# Variants of a minibinder against a DUF3489 domain-containing protein

The target is a DUF3489 domain-containing protein from Rhodobacterales.

Target sequence: MTDQPTAKLTSDPAQQRSARPIPKPKTEMLRKLLTRRTGATVVQIQKQLGWQPHTIRAAISRLRSSGVPVELDRSGRVARYRIVPGEGQ

Starting binder sequence: SPAGLSAEEELSEALAPVMALVFKRLEKKGKEDESEKFLNLVWNVLAKRFKKLMKKNKKRAKGMSNEEFVETMSKKEMEELVDAVAKEVLAQ

A model of the two together, with the target as the first chain:
């Protein structure tokens, strides 16, 4: 018997019904996009997540409230969000 | 013309720092929900209450952008808005 695989497809009712892989939480996808060296514009994030711009900004605000140092760089023609290393204390 | 779309985008950008305070308050009250539905709920409640606040203060807000108005808010005003939003969200 394996402790890990018994839950991989079977840990809750959704896994028993669908047998589909559980998709990544979109907030994890957002964090990964913002960790990239170039960060991301709201349009790029929207393309990946399918969220409205206000939802994206709400999620970024939530990351900030949890201590994630998300910078909004307005120096270019289009503002970019990026997680900056070393800002979280 | 779709001025409403532009106005909504400006509003959401202006309210980003308020949203951060609301999420901090919700986390302090034990609410840990990362779903799109919850994010939308928090946004809808804040946007509604902020519009009400602007309406109550329309003389003060005259000639100000939403971002400028947020910058003028006192600590007490900000706390009251954040608390009201968090309470309404938790009541859902």

All structures and binding outcomes described here are computed predictions, not measurements.

1. What happens with aspartate in place of the binder's Glu67? Prediction: The swap is expected to be harmless, with no clear gain. Neither side chain at this helix 3 position keeps a steady hold on the target, which probably explains why shortening it matters little. The starting design remains the parent sequence, the best so far and the basis for the next variant.

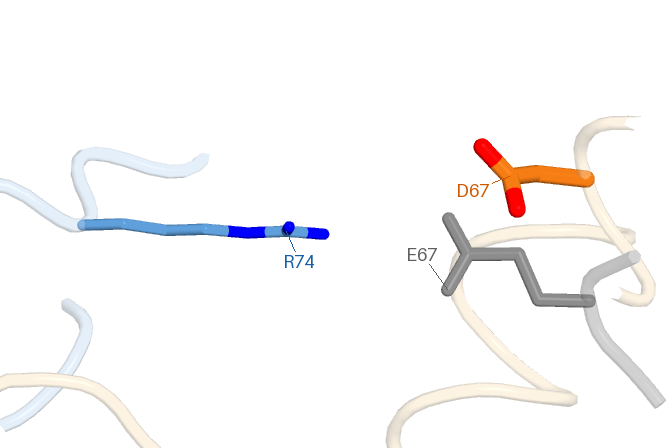
Aspartate (orange) in place of the binder's Glu67 (gray), with target Arg74 (blue). Dashes in these pictures mark polar contacts in a single prediction; the text goes by what most predictions agree on, which may be fewer bonds.

2. How does the binder fare with histidine in place of Ala16 and aspartate in place of Trp43? Prediction: Computed binding is weaker. In the parent sequence, Ala16 grazes target Ser61 and Trp43 rests against target His54, but the variant cannot be placed reliably. Crowding at position 16 or the lost aromatic ring could be responsible, and neither swap is kept.

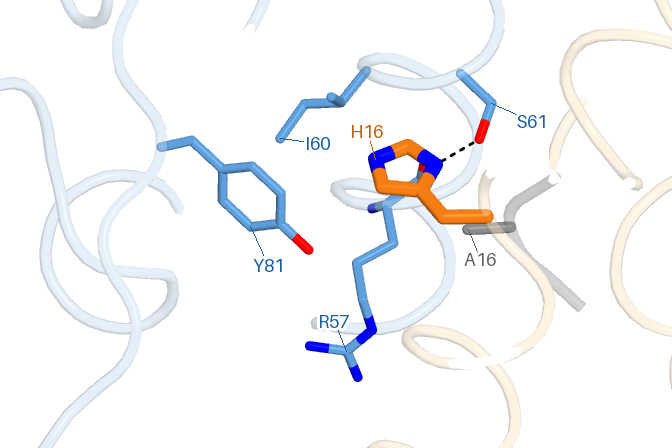
Histidine in place of binder Ala16, with target Arg57, Ile60, Ser61 and Tyr81.

3. What about tyrosine in place of Glu9 and asparagine in place of Ala16? Prediction: This variant is far inferior by the score and is set aside. Binder Glu9 forms a salt bridge with target Arg57 that neutral tyrosine cannot reproduce, while asparagine adds polar bulk near target Ser61. The new binding position is uncertain, and either swap may be at fault.

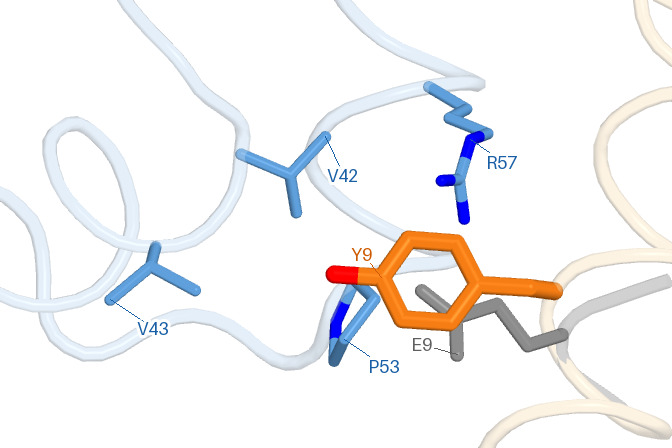
Tyrosine in place of binder Glu9, overlaid on the parent's pose, with target Val42, Val43, Pro53 and Arg57.

4. What follows from alanine in place of Glu13 and tyrosine in place of Trp43? Prediction: The pair is expected to stabilize the complex greatly, and the variant becomes the parent sequence. Binder Glu13 only brushes target Arg57, Leu72 and Arg74, whereas alanine settles against Arg57. Tyrosine preserves the contact with target His54. Binder Glu9 gains contact with target Pro53 but loses its salt bridge to Arg57. The smaller side chains may let the helices seat better, though neither swap can be credited alone.

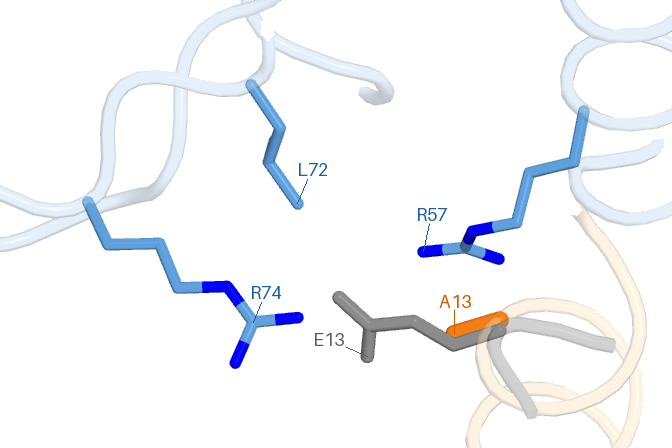
Alanine in place of binder Glu13, with target Arg57, Leu72 and Arg74.

5. What is the effect of valine in place of Ala13 and alanine in place of Phe38? Prediction: Modelled binding is much weaker, so the parent sequence stays. No dependable binding arrangement emerges. Valine may be too bulky against target Arg57, or binder Phe38, which hardly reaches target Arg62, may support the binder's own fold.

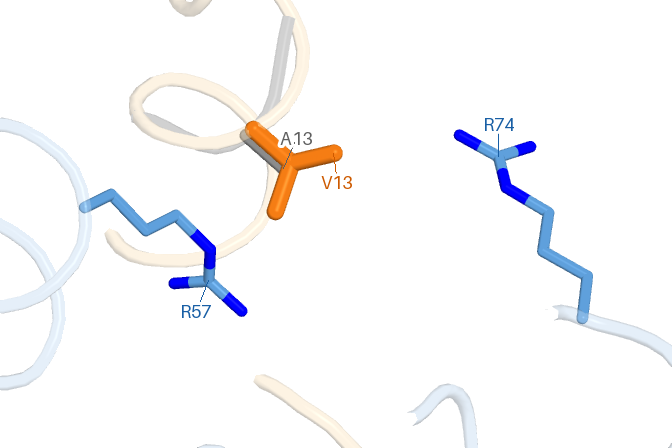
Valine in place of binder Ala13, overlaid on the parent's pose, with target Arg57 and Arg74.

6. How does leucine in place of Glu36 compare? Prediction: It is far inferior by the score and is dropped. Both side chains lie against target Trp51, but only glutamate hydrogen-bonds to it. This suggests that nonpolar contact alone is insufficient here.

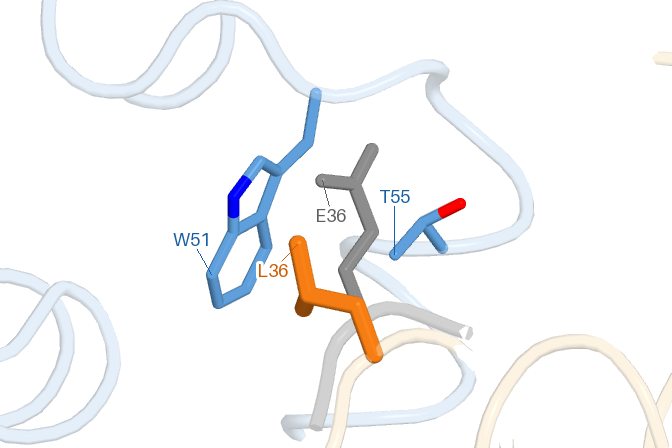
Leucine in place of binder Glu36, with target Trp51 and Thr55.

7. What does glutamate in place of Ser12 do? Prediction: It is expected to destabilize the complex markedly and is not kept. Serine's hydrogen bond to target Arg57 gives way to a salt bridge, and binder Glu9 regains its own bridge to that arginine. However, Glu9 loses contact with target Pro53, as does binder Ala20 with target Ser61. The longer side chain may shift helix 1 at a cost that the charge pairs cannot repay.

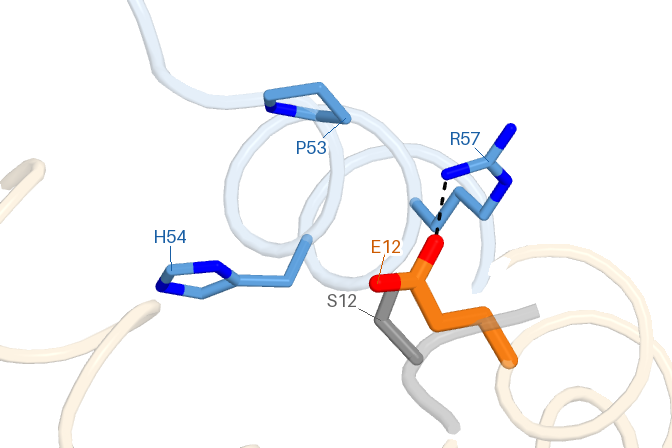
Glutamate in place of binder Ser12, with target Pro53, His54 and Arg57.

8. What happens with isoleucine in place of Leu39? Prediction: Computed binding is much weaker, and leucine stays. It nestles among target Trp51, Thr55, Ala58 and Ala59, whereas the variant finds no well-defined placement. Since the two side chains are the same size, isoleucine's branching near the backbone probably suits this site or the helix poorly.

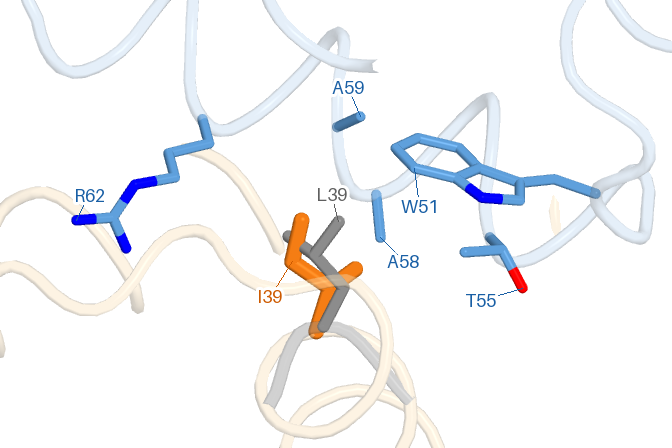
Isoleucine in place of binder Leu39, overlaid on the parent's pose, with target Trp51, Thr55, Ala58, Ala59 and Arg62.

9. And phenylalanine in place of Leu39? Prediction: The variant is about level by the score. The ring keeps leucine's contacts and also reaches target Thr27 and Arg62, while binder Asp33 loses a backbone hydrogen bond to that arginine. The gains and the loss may cancel, and the parent sequence keeps leucine.

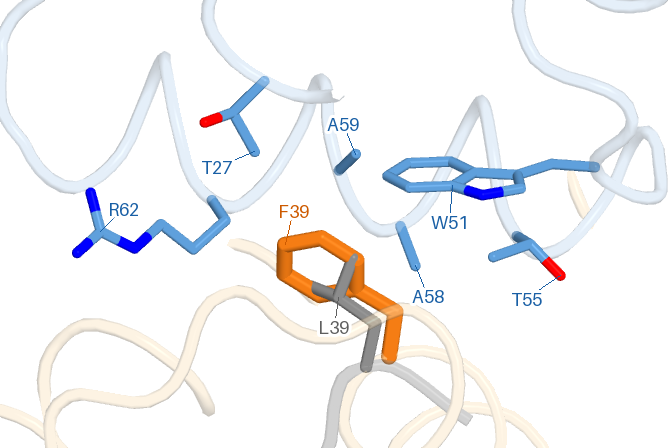
Phenylalanine in place of binder Leu39, with target Thr27, Trp51, Thr55, Ala58, Ala59 and Arg62.

10. How does tyrosine in place of Asn40 fare? Prediction: The swap is expected to be very harmful and is discarded. Asparagine touches target Thr55 and hydrogen-bonds to it. A large ring probably cannot reproduce that close polar fit, although the variant's placement is too uncertain to show this.

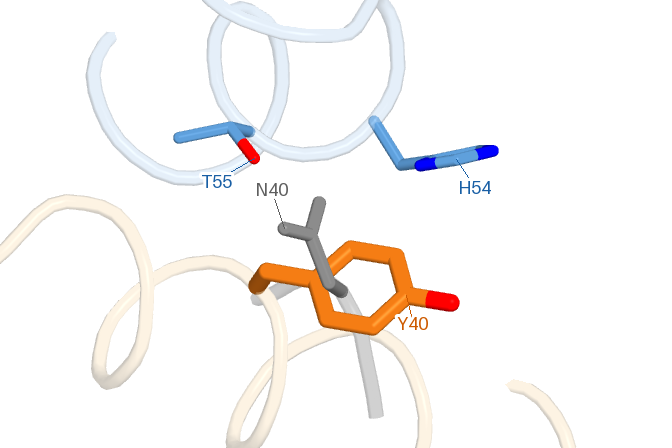
Tyrosine in place of binder Asn40, with target His54 and Thr55.

11. What comes of leucine in place of Ser12 and glutamate in place of Phe38? Prediction: Modelled binding is far weaker, and neither swap is carried forward. Leucine cannot make serine's hydrogen bond to target Arg57, and a charge at position 38 might disturb the binder's fold. Without a trustworthy model of the complex, both explanations remain open.

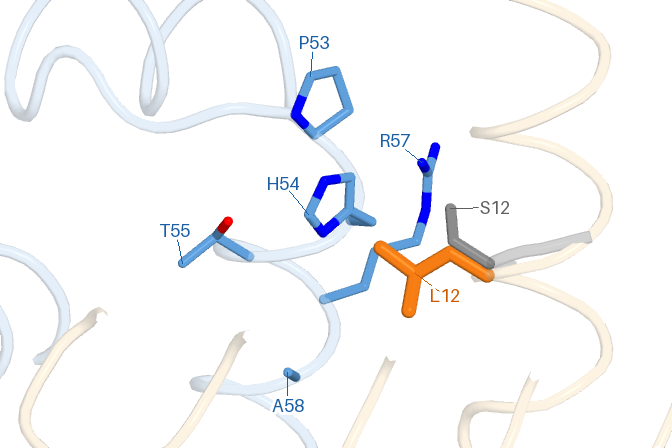
Leucine in place of binder Ser12, overlaid on the parent's pose, with target Pro53, His54, Thr55, Arg57 and Ala58.

12. What about asparagine in place of Phe23? Prediction: It is expected to destabilize the complex severely, so phenylalanine stays. The ring covers target Ala58, Ser61 and Arg62, a surface that a small polar side chain probably cannot span. The variant has no reliable position on the target.

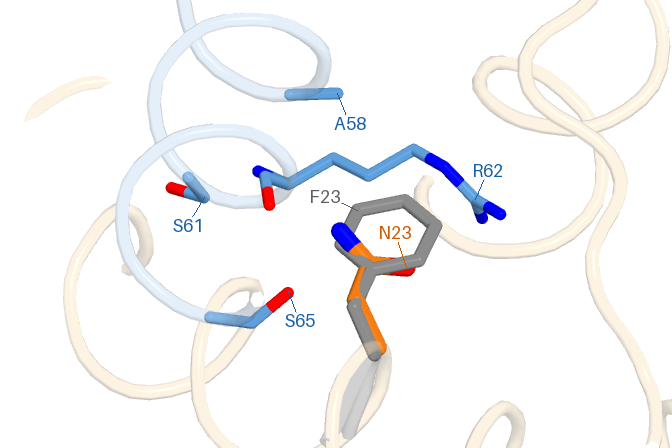
Asparagine in place of binder Phe23, overlaid on the parent's pose, with target Ala58, Ser61, Arg62 and Ser65.

13. What results from serine in place of Leu39 and glutamine in place of Glu67? Prediction: The variant is far inferior by the score and is dropped. Its contacts are uncertain. Binder Glu67 only skims target Arg74 and tolerates aspartate in variant 1, so losing leucine's nonpolar bulk is the likelier cause, though the swaps are not separated.

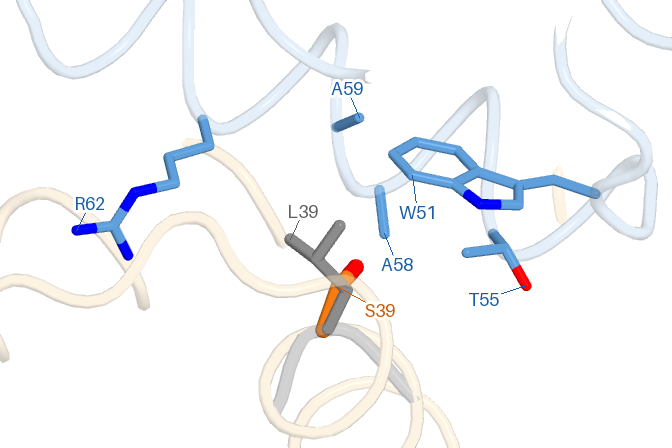
Serine in place of binder Leu39, overlaid on the parent's pose, with target Trp51, Thr55, Ala58, Ala59 and Arg62.

14. How do aspartate in place of Glu36 and valine in place of Tyr43 perform? Prediction: Together they are expected to be very harmful, and the parent sequence stands. No clear binding arrangement appears. Aspartate may be too short to hydrogen-bond to target Trp51, and valine offers no ring to target His54, so either could contribute.

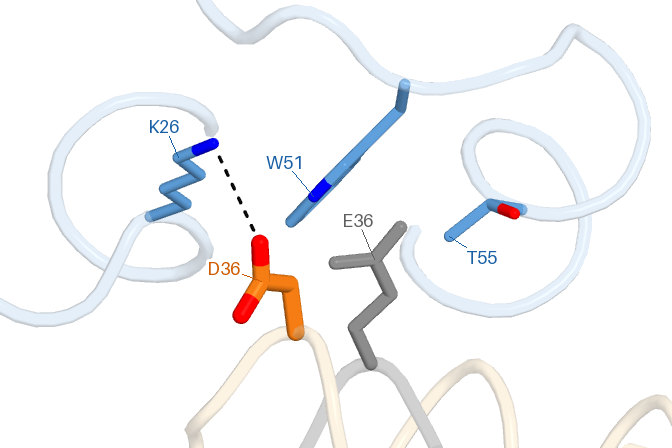
Aspartate in place of binder Glu36, with target Lys26, Trp51 and Thr55.

15. What does valine in place of Ala16 do? Prediction: Computed binding is much stronger, and this variant becomes the parent sequence. Valine retains the backbone hydrogen bond to target Ser61 and adds contact with target Arg57 and Arg64. Binder Met19 now meets Arg57 too, and binder Glu9 recovers its salt bridge there. A little more nonpolar bulk seems to fill space beside the two arginines.

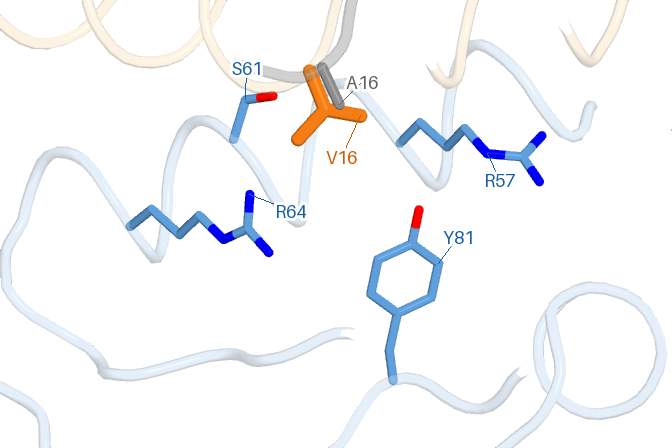
Valine in place of binder Ala16, with target Arg57, Ser61, Arg64 and Tyr81.

16. What happens with threonine in place of Leu39? Prediction: The variant is far inferior by the score and is not kept. In the parent sequence, leucine touches target Trp51, Thr55, Ala58, Ala59 and Arg62, but the variant cannot be positioned with confidence. Threonine is smaller, more polar and branched like isoleucine, so it probably fills this site poorly.

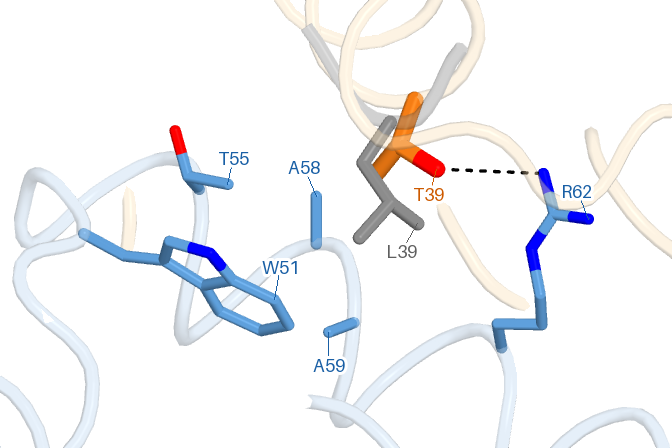
Threonine in place of binder Leu39, with target Trp51, Thr55, Ala58, Ala59 and Arg62.

The best design overall is variant 15, with alanine in place of Glu13, valine in place of Ala16 and tyrosine in place of Trp43. It is far superior to the start by the score, and its interface is predicted with confidence.

Final binder sequence: SPAGLSAEEELSAALVPVMALVFKRLEKKGKEDESEKFLNLVYNVLAKRFKKLMKKNKKRAKGMSNEEFVETMSKKEMEELVDAVAKEVLAQ

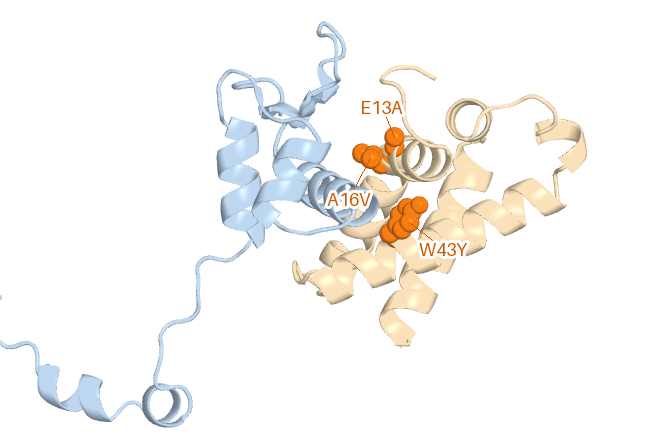
The whole final complex, with the target pale blue, the binder pale orange and the side chains that differ from the start as orange spheres.

What does this target want from a binder? On helix 1, the predictions favor compact side chains around target Arg57: a hydrogen-bonding serine at 12, alanine at 13 and valine at 16, alongside a salt bridge from Glu9. Valine's benefit appears in isolation, whereas alanine's rests on a paired swap. Further along, position 23 favors a broad nonpolar ring over target Ala58, Ser61 and Arg62.

On helix 2, the predictions favor leucine or phenylalanine at 39, flanked by hydrogen bonds from Glu36 to target Trp51 and from Asn40 to target Thr55. An aromatic residue at 43 seems to suit target His54, though that evidence comes only from paired swaps. The predictions argue against small polar or beta-branched residues at 39, against giving up those flanking hydrogen bonds, and against glutamate at 12, despite the salt bridge it adds.